# Design review: a nanobody against a STAS domain-containing protein

The starting design is a 121-residue nanobody (VHH) modelled against a largely helical surface of a STAS domain-containing protein.

Target sequence: MKFKIDTKEKILIVHPEIPRLDVNLSVEFARSITDLPELKDRNLILDMALVPEIDEAGLMAILTVYQQQYDSRQSCAITGLNNTLTGILRESYEDLNITPTLAEAIDIVMMESLERELMEGEEW

Starting design: DVQLVESGGGLVQAGGSLRLSCAASGFTLSRYTLYWGRQAPGKGREWVSDITYKGGGKYYASSVKGRFTISRDNAKNTLYLQMNNLKPEDTALYYCVKIQHDAPGPPYPVWGQGTQVTVSS

Predicted structure:
């Protein structure tokens, strides 16, 4: 599966570059992202702006990757989804980190990361 | 203004159970990660548990894992801590915590007055 990544100190930004995310690519999508060695100990941003078509199986693949981050005590944000896709996800998952811009996605995951460090350190 | 009010503490025998509540006002609880901390007499504050607003994360200190359960009721804007199989070492003032961000300064914890839990042997 084709994608580009941007690796920062505490964030991995993944930009999938495929025409359609559907049942045919859902397993490969989730596996390819979660197996990235750059994801270890990093928050994740999924920038879906270059994936024009996403069906229900594709949305479930996105959610699988999203939840795996929180299972690992890391954060995730999703950007680049249109309003229709955003609405579909939010019918079932009220408080997802879905943002209109990449800058907002970065701000949210960095905020959550700082909060974890403060509350788990001896500084409080 | 942000307010956190803890209740449900008390005196209990070892092996017993208590359920703590934290009523939140001035913010929507479901939009924040919420924390339980405690402070035993003469000791520093320690993290006990937290629950993320994304619905997926419930996390526990190793000393309470398997005995304590964090939860929330978004309709009541209330955070809970169910404490089972209590031990004398759990004796502490328990408080809930929210992280506050007042730009441009660094983030800092905000906590309530706490509720006392005393576990007798």
């Amino acid at each position: 599966m084709k994608f580009k990544i941007d690796t920062k100190e505490k964030i991995l930004i993944v930009h999938p570059e495929i025409p359609r995310l559907d049942v045919n690519l859902s397993v490969e999508f989730a596996r390819s992202i979660t197996d990235l060695p750059e994801l270890k100990d990093r928050n994740l941003i999924l920038d879906m702006a270059l994936v024009p078509e996403i069906d229900e199986a594709g949305l479930m693949a996105i959610l699988t990757v999203y939840q795996q981050q929180y299972d690992s005590r890391q954060s995730c944000a999703i950007t680049g989804l249109n309003n229709t896709l955003t609405g579909i996800l939010r019918e079932s998952y009220e408080d997802l980190n879905i943002t209109p811009t990449l800058a907002e996605a970065i701000d949210i995951v960095m905020m959550e990361s700082l909060e974890r460090e403060l509350m788990e350190g001896e500084e409080w | 203004d942000v307010q956190l009010v803890e209740s449900g503490g008390g005196l209990v025998q070892a092996g017993g159970s208590l359920r703590l509540s934290c009523a939140a006002s001035g913010f929507t609880l479901s939009r924040y990660t919420l924390y339980w901390g405690r402070q035993a007499p003469g000791k520093g504050r320690e993290w006990v548990s937290d629950i993320t607003y994304k619905g997926g994360g419930k996390y526990y200190a190793s000393s309470v894992k398997g005995r304590f359960t964090i939860s929330r009721d978004n309709a009541k804007n209330t955070l809970y801590l169910q404490m089972n199989n209590l031990k004398p070492e759990d004796t502490a003032l328990y408080y809930c915590v929210k992280i506050q961000h007042d730009a441009p300064g660094p983030p800092y914890p905000v906590w309530g007055q706490g509720t006392q839990v005393t576990v007798s042997s």

Numbering is sequential along each chain and follows no antibody scheme. The binder's CDR2 supplies most of the polar contacts: Asp50 and Tyr59 meet target Arg73, while Tyr53 and Lys54 reach target Asn97 and Glu112. Tyr35 of CDR1 and Val97 and Ile99 of CDR3 gather around target Met119, with binder His101 further along the same helix. Framework residues Trp47 and Tyr95 lie against target Trp124.

All structures and outcomes here are computed predictions, and none has been checked by experiment. Each trial is compared with its parent sequence, the best design up to that point.

## Trial 1: tyrosine 59 to glutamate

Tyrosine 59 to glutamate, placed in the parent sequence, seems unfavorable to predicted binding. In the parent, this CDR2 tyrosine hydrogen bonds to the backbone of target Tyr70 and rests against target Arg73. The variant cannot be placed on the target with confidence. Glutamate could in principle pair with the arginine, but its charge apparently does not replace what tyrosine provides.

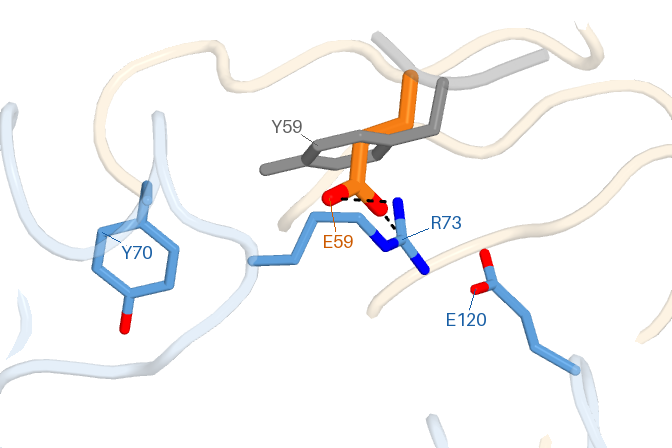
Tyrosine 59 to glutamate, with the old side chain in gray, the new one in orange, and target Tyr70, Arg73 and Glu120 in blue. Throughout, dashed lines are the polar contacts of just the one model drawn; the text follows the consensus of the predictions, so the two can differ.

## Trial 2: tyrosine 59 to phenylalanine

In this binder, tyrosine 59 to phenylalanine reduces predicted binding. Phenylalanine keeps a ring that could lie against target Arg73, yet no reliable complex emerges. Since only the hydroxyl is removed, the hydrogen bond to the backbone of target Tyr70 probably matters.

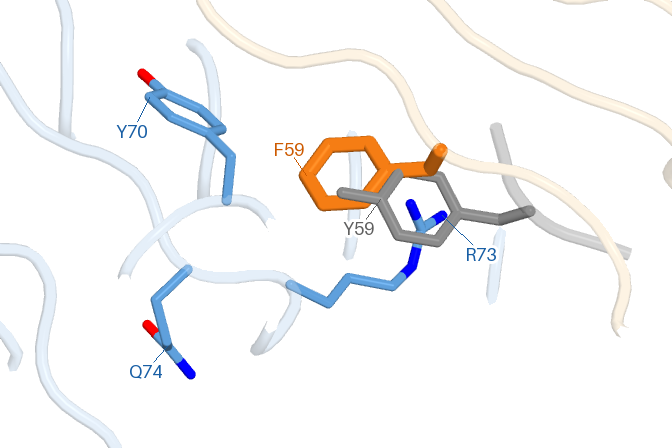
Tyrosine 59 to phenylalanine, beside target Tyr70, Arg73 and Gln74.

## Trial 3: threonine 28 to aspartate and histidine 101 to phenylalanine

With threonine 28 to aspartate and histidine 101 to phenylalanine, the modelled interaction loses strength against the parent sequence. Thr28 in CDR1 has no consistent target contact, whereas His101 in CDR3 touches target Met111 and Glu115 and hydrogen bonds to the latter. The variant's placement is uncertain. Phenylalanine cannot make that bond, a plausible cause, although neither mutation is tried alone.

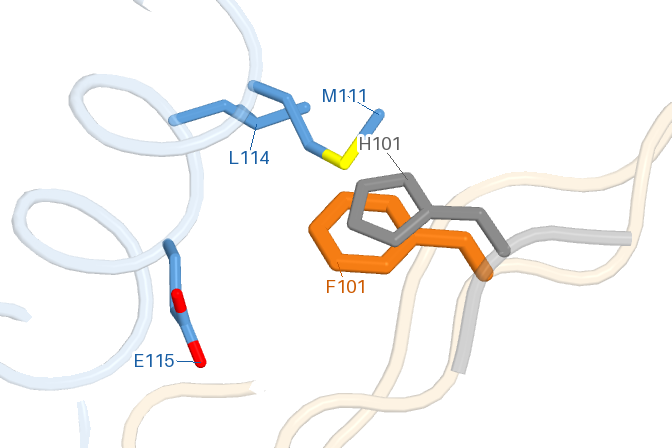
Histidine 101 to phenylalanine, beside target Met111, Leu114 and Glu115.

## Trial 4: proline 109 to tyrosine

The prediction suggests that proline 109 to tyrosine is unfavorable to binding in the parent sequence. This CDR3 proline only grazes target Leu118 and Trp124. A larger ring might reach them more fully, but the variant finds no dependable binding position. The added bulk may be hard to accommodate, or the loop may need proline's rigidity.

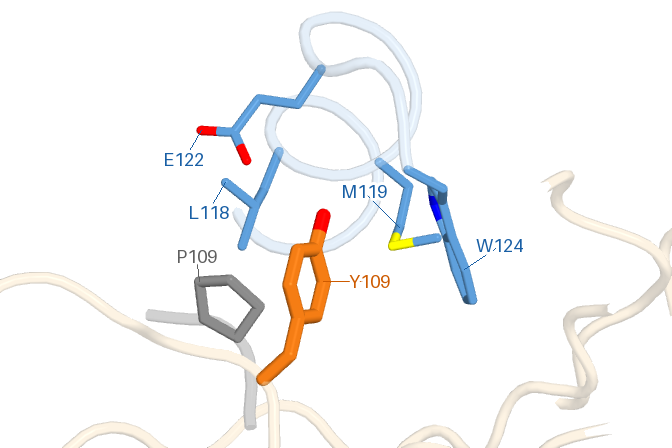
Proline 109 to tyrosine, with target Leu118, Met119, Glu122 and Trp124.

## Trial 5: tyrosine 59 to aspartate

Tyrosine 59 to aspartate lowers this binder's expected binding. The parent's contacts with target Tyr70 and Arg73 give way to a complex too uncertain to interpret. Aspartate is short and, like glutamate and phenylalanine, normally has no side-chain donor for a backbone carbonyl, which may explain why all three fall behind.

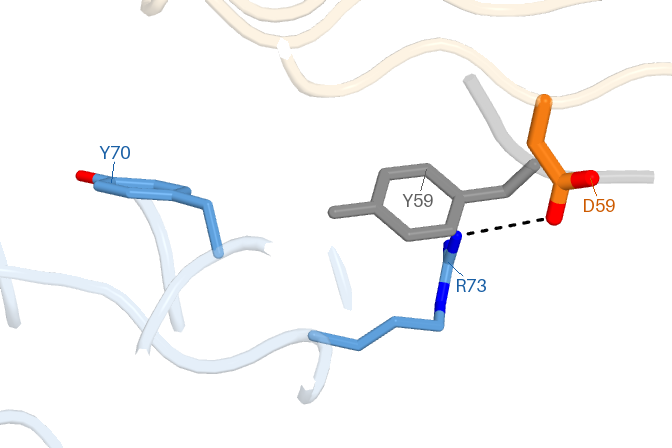
Tyrosine 59 to aspartate, beside target Tyr70 and Arg73.

## Trial 6: aspartate 50 to tyrosine

The computed interaction of the aspartate 50 to tyrosine variant is weaker than that of the parent sequence. Asp50 in CDR2 forms a salt bridge with target Arg73, and the variant has no well-defined position on the target. Tyrosine removes the complementary charge and adds bulk, and either could account for the decline.

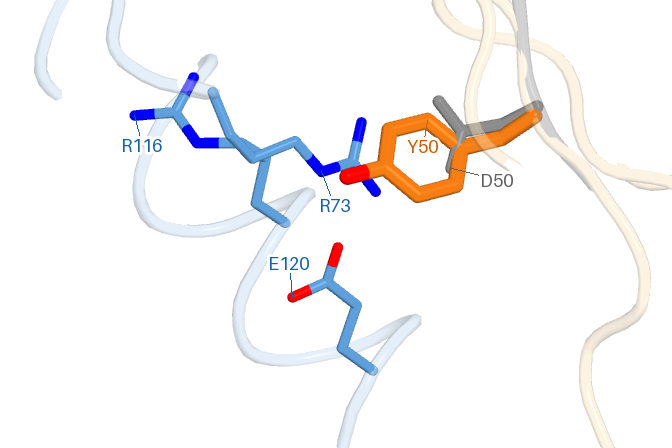
Aspartate 50 to tyrosine, with the variant overlaid on the earlier design's pose near target Arg73, Arg116 and Glu120.

## Trial 7: tyrosine 53 to tryptophan and tyrosine 59 to lysine

Together, tyrosine 53 to tryptophan and tyrosine 59 to lysine appear unfavorable to predicted binding. In the parent, Tyr53 of CDR2 touches target Asp95 and hydrogen bonds to target Asn97 and Glu112, while Tyr59 holds target Tyr70 and Arg73. No trustworthy arrangement is found for the variant. Both mutations remove a hydroxyl from the interface, and their effects cannot be separated.

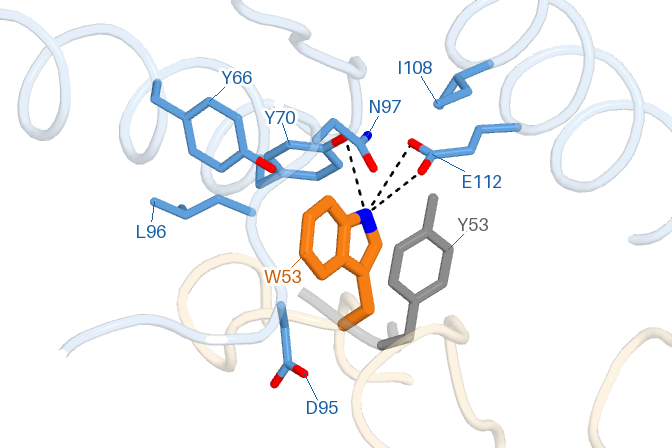
Tyrosine 53 to tryptophan, among target residues including Asp95, Asn97 and Glu112.

## Trial 8: aspartate 50 to proline and tyrosine 59 to isoleucine

In this binder, aspartate 50 to proline with tyrosine 59 to isoleucine reduces modelled binding. The pair replaces both CDR2 side chains that engage target Arg73, and the variant's docking is unresolved. Losing the salt bridge, losing the bond to target Tyr70 or straining the backbone with proline could each contribute. The starting design remains the parent sequence.

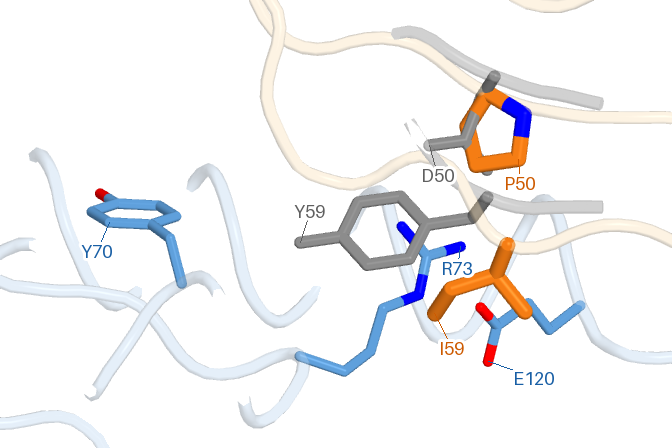
Aspartate 50 to proline and tyrosine 59 to isoleucine, overlaid on the earlier design's pose with target Tyr70, Arg73 and Glu120.

## Trial 9: isoleucine 99 to valine

The predicted interaction of the isoleucine 99 to valine variant gains strength over the parent sequence. Ile99 in CDR3 lies against target Glu115, Leu118 and Met119, while valine, one carbon smaller, keeps only Met119 in this model. The contacts alone do not explain the gain, though a smaller branched side chain may fit more easily against the helix. Val99 is carried forward.

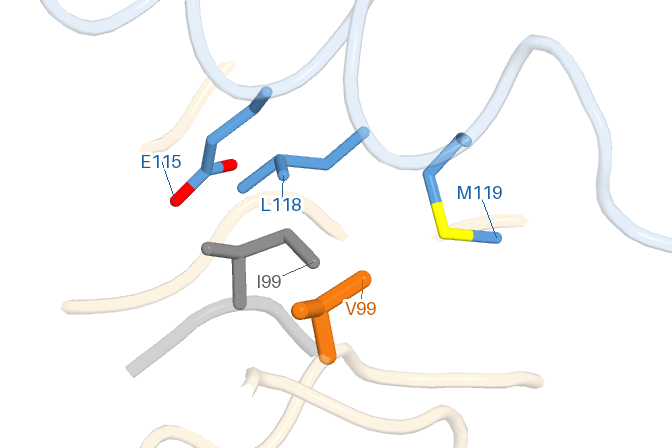
Isoleucine 99 to valine, beside target Glu115, Leu118 and Met119.

## Trial 10: lysine 54 to asparagine

Lysine 54 to asparagine, placed in the parent sequence, seems strongly favorable to predicted binding. This CDR2 lysine forms a salt bridge with target Glu112 in the starting design, but in the Val99 parent it only brushes target Asp95, Asn97 and Ile108.

Asn54 hydrogen bonds to target Tyr70 and Glu112, makes a backbone hydrogen bond with Tyr66, and nestles against Tyr70 and Asn97. Binder Gly56 also gains a backbone hydrogen bond with target Gln67. A short amide that both donates and accepts hydrogen bonds probably lets the loop settle into this polar patch better than a long, flexible lysine does. Asn54 is carried forward.

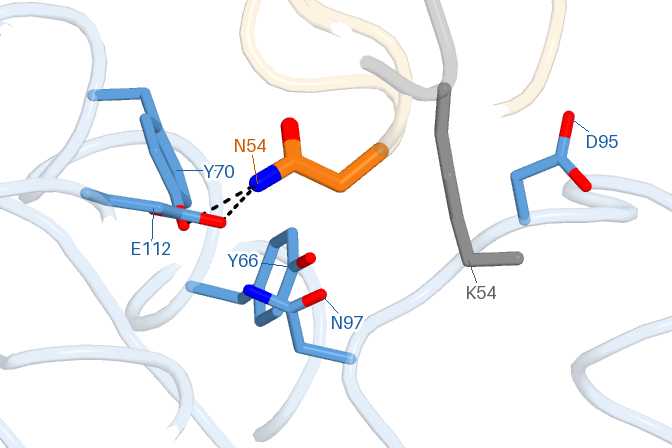
Lysine 54 to asparagine, with the old binder overlaid on the new pose beside target Tyr66, Tyr70, Asp95, Asn97 and Glu112.

## Trial 11: proline 109 to tryptophan

In this binder, proline 109 to tryptophan sharply reduces computed binding. Proline makes only glancing contact with target Leu118 and Met119 in the current parent. Tryptophan presses against both and against target Trp124, and binder Trp47 now reaches Met119 too. However, binder Val97 and Val99 lose Met119, and binder Tyr95 loses Trp124. The large ring appears to win its contacts by displacing existing ones, consistent with the decline for tyrosine here. Pro109 stays.

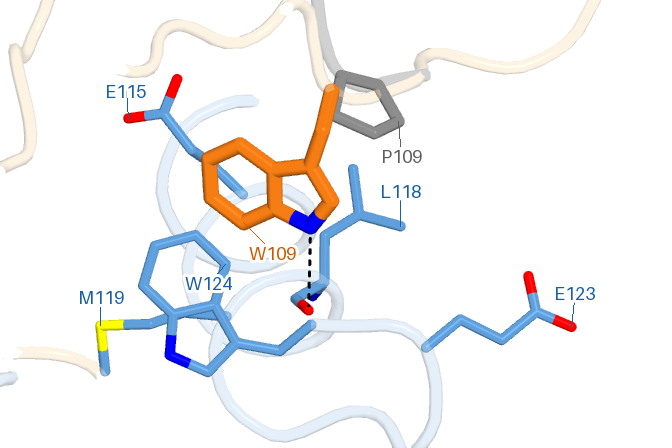
Proline 109 to tryptophan, among target residues including Leu118, Met119 and Trp124.

## Trial 12: leucine 34 to methionine and proline 104 to isoleucine

With leucine 34 to methionine and proline 104 to isoleucine, the modelled interaction gains a great deal of strength over the parent sequence. Neither position 34 in CDR1 nor position 104 in CDR3 has a persistent target contact, before or after. Elsewhere, binder Trp47 comes to rest against target Glu120, which hardly explains so large a change. An indirect effect on internal packing or loop shape is possible. Neither mutation can be credited alone, and both are carried forward.

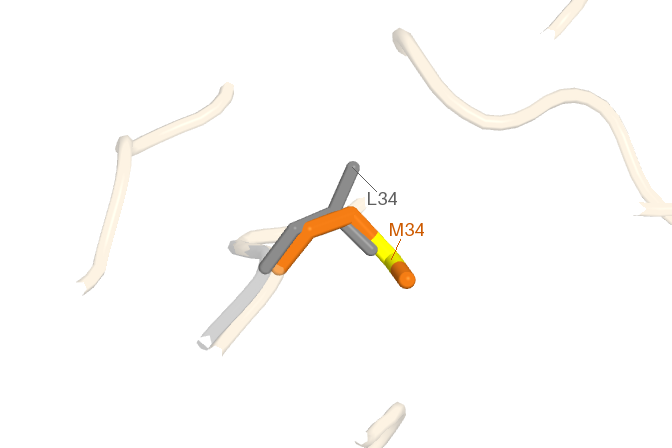
Leucine 34 to methionine, with no target residue near enough to be drawn.

## Trial 13: tyrosine 35 to leucine

The prediction suggests that tyrosine 35 to leucine is highly unfavorable to binding. In the parent sequence, this CDR1 tyrosine hydrogen bonds to target Glu115 and leans on target Met119. The variant yields no convincing complex. Leucine is hydrophobic but shorter and without a hydroxyl, so it probably cannot serve both partners.

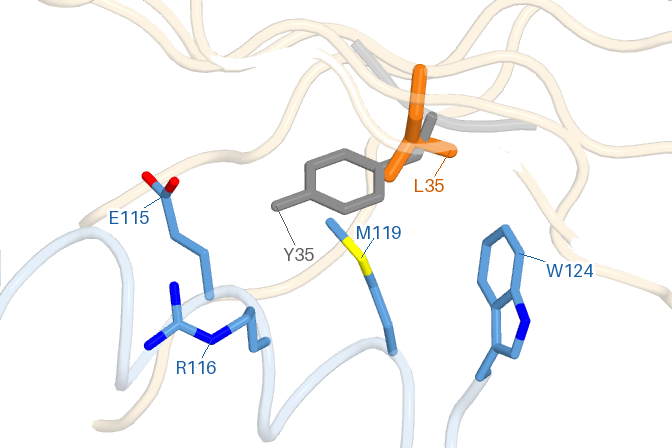
Tyrosine 35 to leucine, with target Glu115, Arg116, Met119 and Trp124.

## Trial 14: tyrosine 35 to lysine and valine 99 to lysine

In this binder, tyrosine 35 to lysine with valine 99 to lysine greatly reduces expected binding. Both parent residues contact target Glu115 and Met119, and Val99 by now also reaches target Leu118. The variant cannot be positioned reliably. Although lysine could pair with the glutamate, burying charge beside the hydrophobic residues is probably costly. Each mutation's share is unknown.

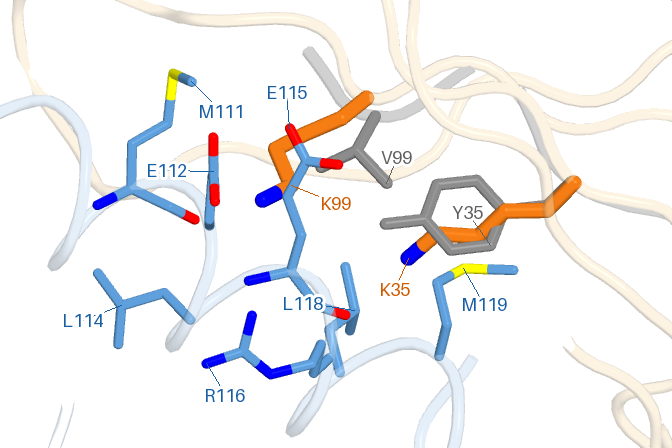
Tyrosine 35 to lysine and valine 99 to lysine, overlaid on the earlier design's pose near target residues including Glu115, Leu118 and Met119.

## Trial 15: tyrosine 35 to arginine

The predicted interaction of the tyrosine 35 to arginine variant is far weaker than that of the parent sequence. Tyrosine engages target Glu115 and Met119, whereas arginine leaves the binding geometry undetermined, despite a charge that could suit the glutamate. Taken with leucine and lysine, this suggests that the site needs the ring and hydroxyl together. Tyr35 stays.

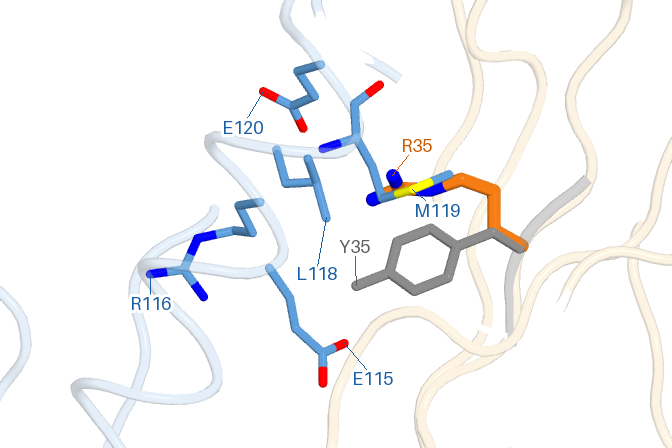
Tyrosine 35 to arginine, overlaid on the earlier design's pose near target residues including Glu115, Arg116 and Met119.

## The resulting design

The best design is that of trial 12, combining leucine 34 to methionine, lysine 54 to asparagine, isoleucine 99 to valine and proline 104 to isoleucine. Its predicted binding is far better than the starting design's, and its interface is modelled with confidence.

Final sequence: DVQLVESGGGLVQAGGSLRLSCAASGFTLSRYTMYWGRQAPGKGREWVSDITYNGGGKYYASSVKGRFTISRDNAKNTLYLQMNNLKPEDTALYYCVKVQHDAIGPPYPVWGQGTQVTVSS

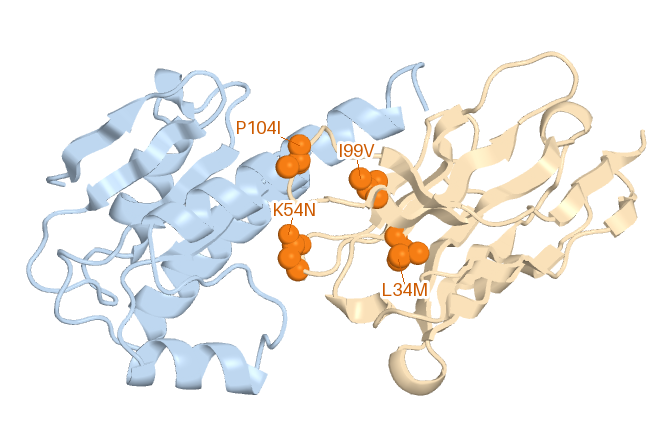
The whole final complex, with the target in pale blue, the binder in pale orange and the side chains that differ from the start as orange spheres.

## What this target wants from a binder

In CDR2, the predictions favor closely matched polar groups: Asp50 for the charge of target Arg73, Tyr59 for the backbone of target Tyr70, and a compact Asn54 between target Tyr70 and Glu112. Binder Tyr53 adds hydrogen bonds to target Asn97 and Glu112, and His101 in CDR3 adds one to target Glu115, though both binder positions are varied only in paired mutations.

Around target Leu118 and Met119, the models favor Tyr35, which also bonds to target Glu115, and small hydrophobic side chains such as Val97 and Val99. Binder Arg45, Val97, Pro109 and Trp111 surround target Trp124. Away from the interface, binder Met34 and Ile104 are favored as a pair.

The predictions argue against large aromatics at binder positions 50 and 109, and against replacing Tyr35 or Tyr59, even with a charge that looks complementary to a nearby target residue.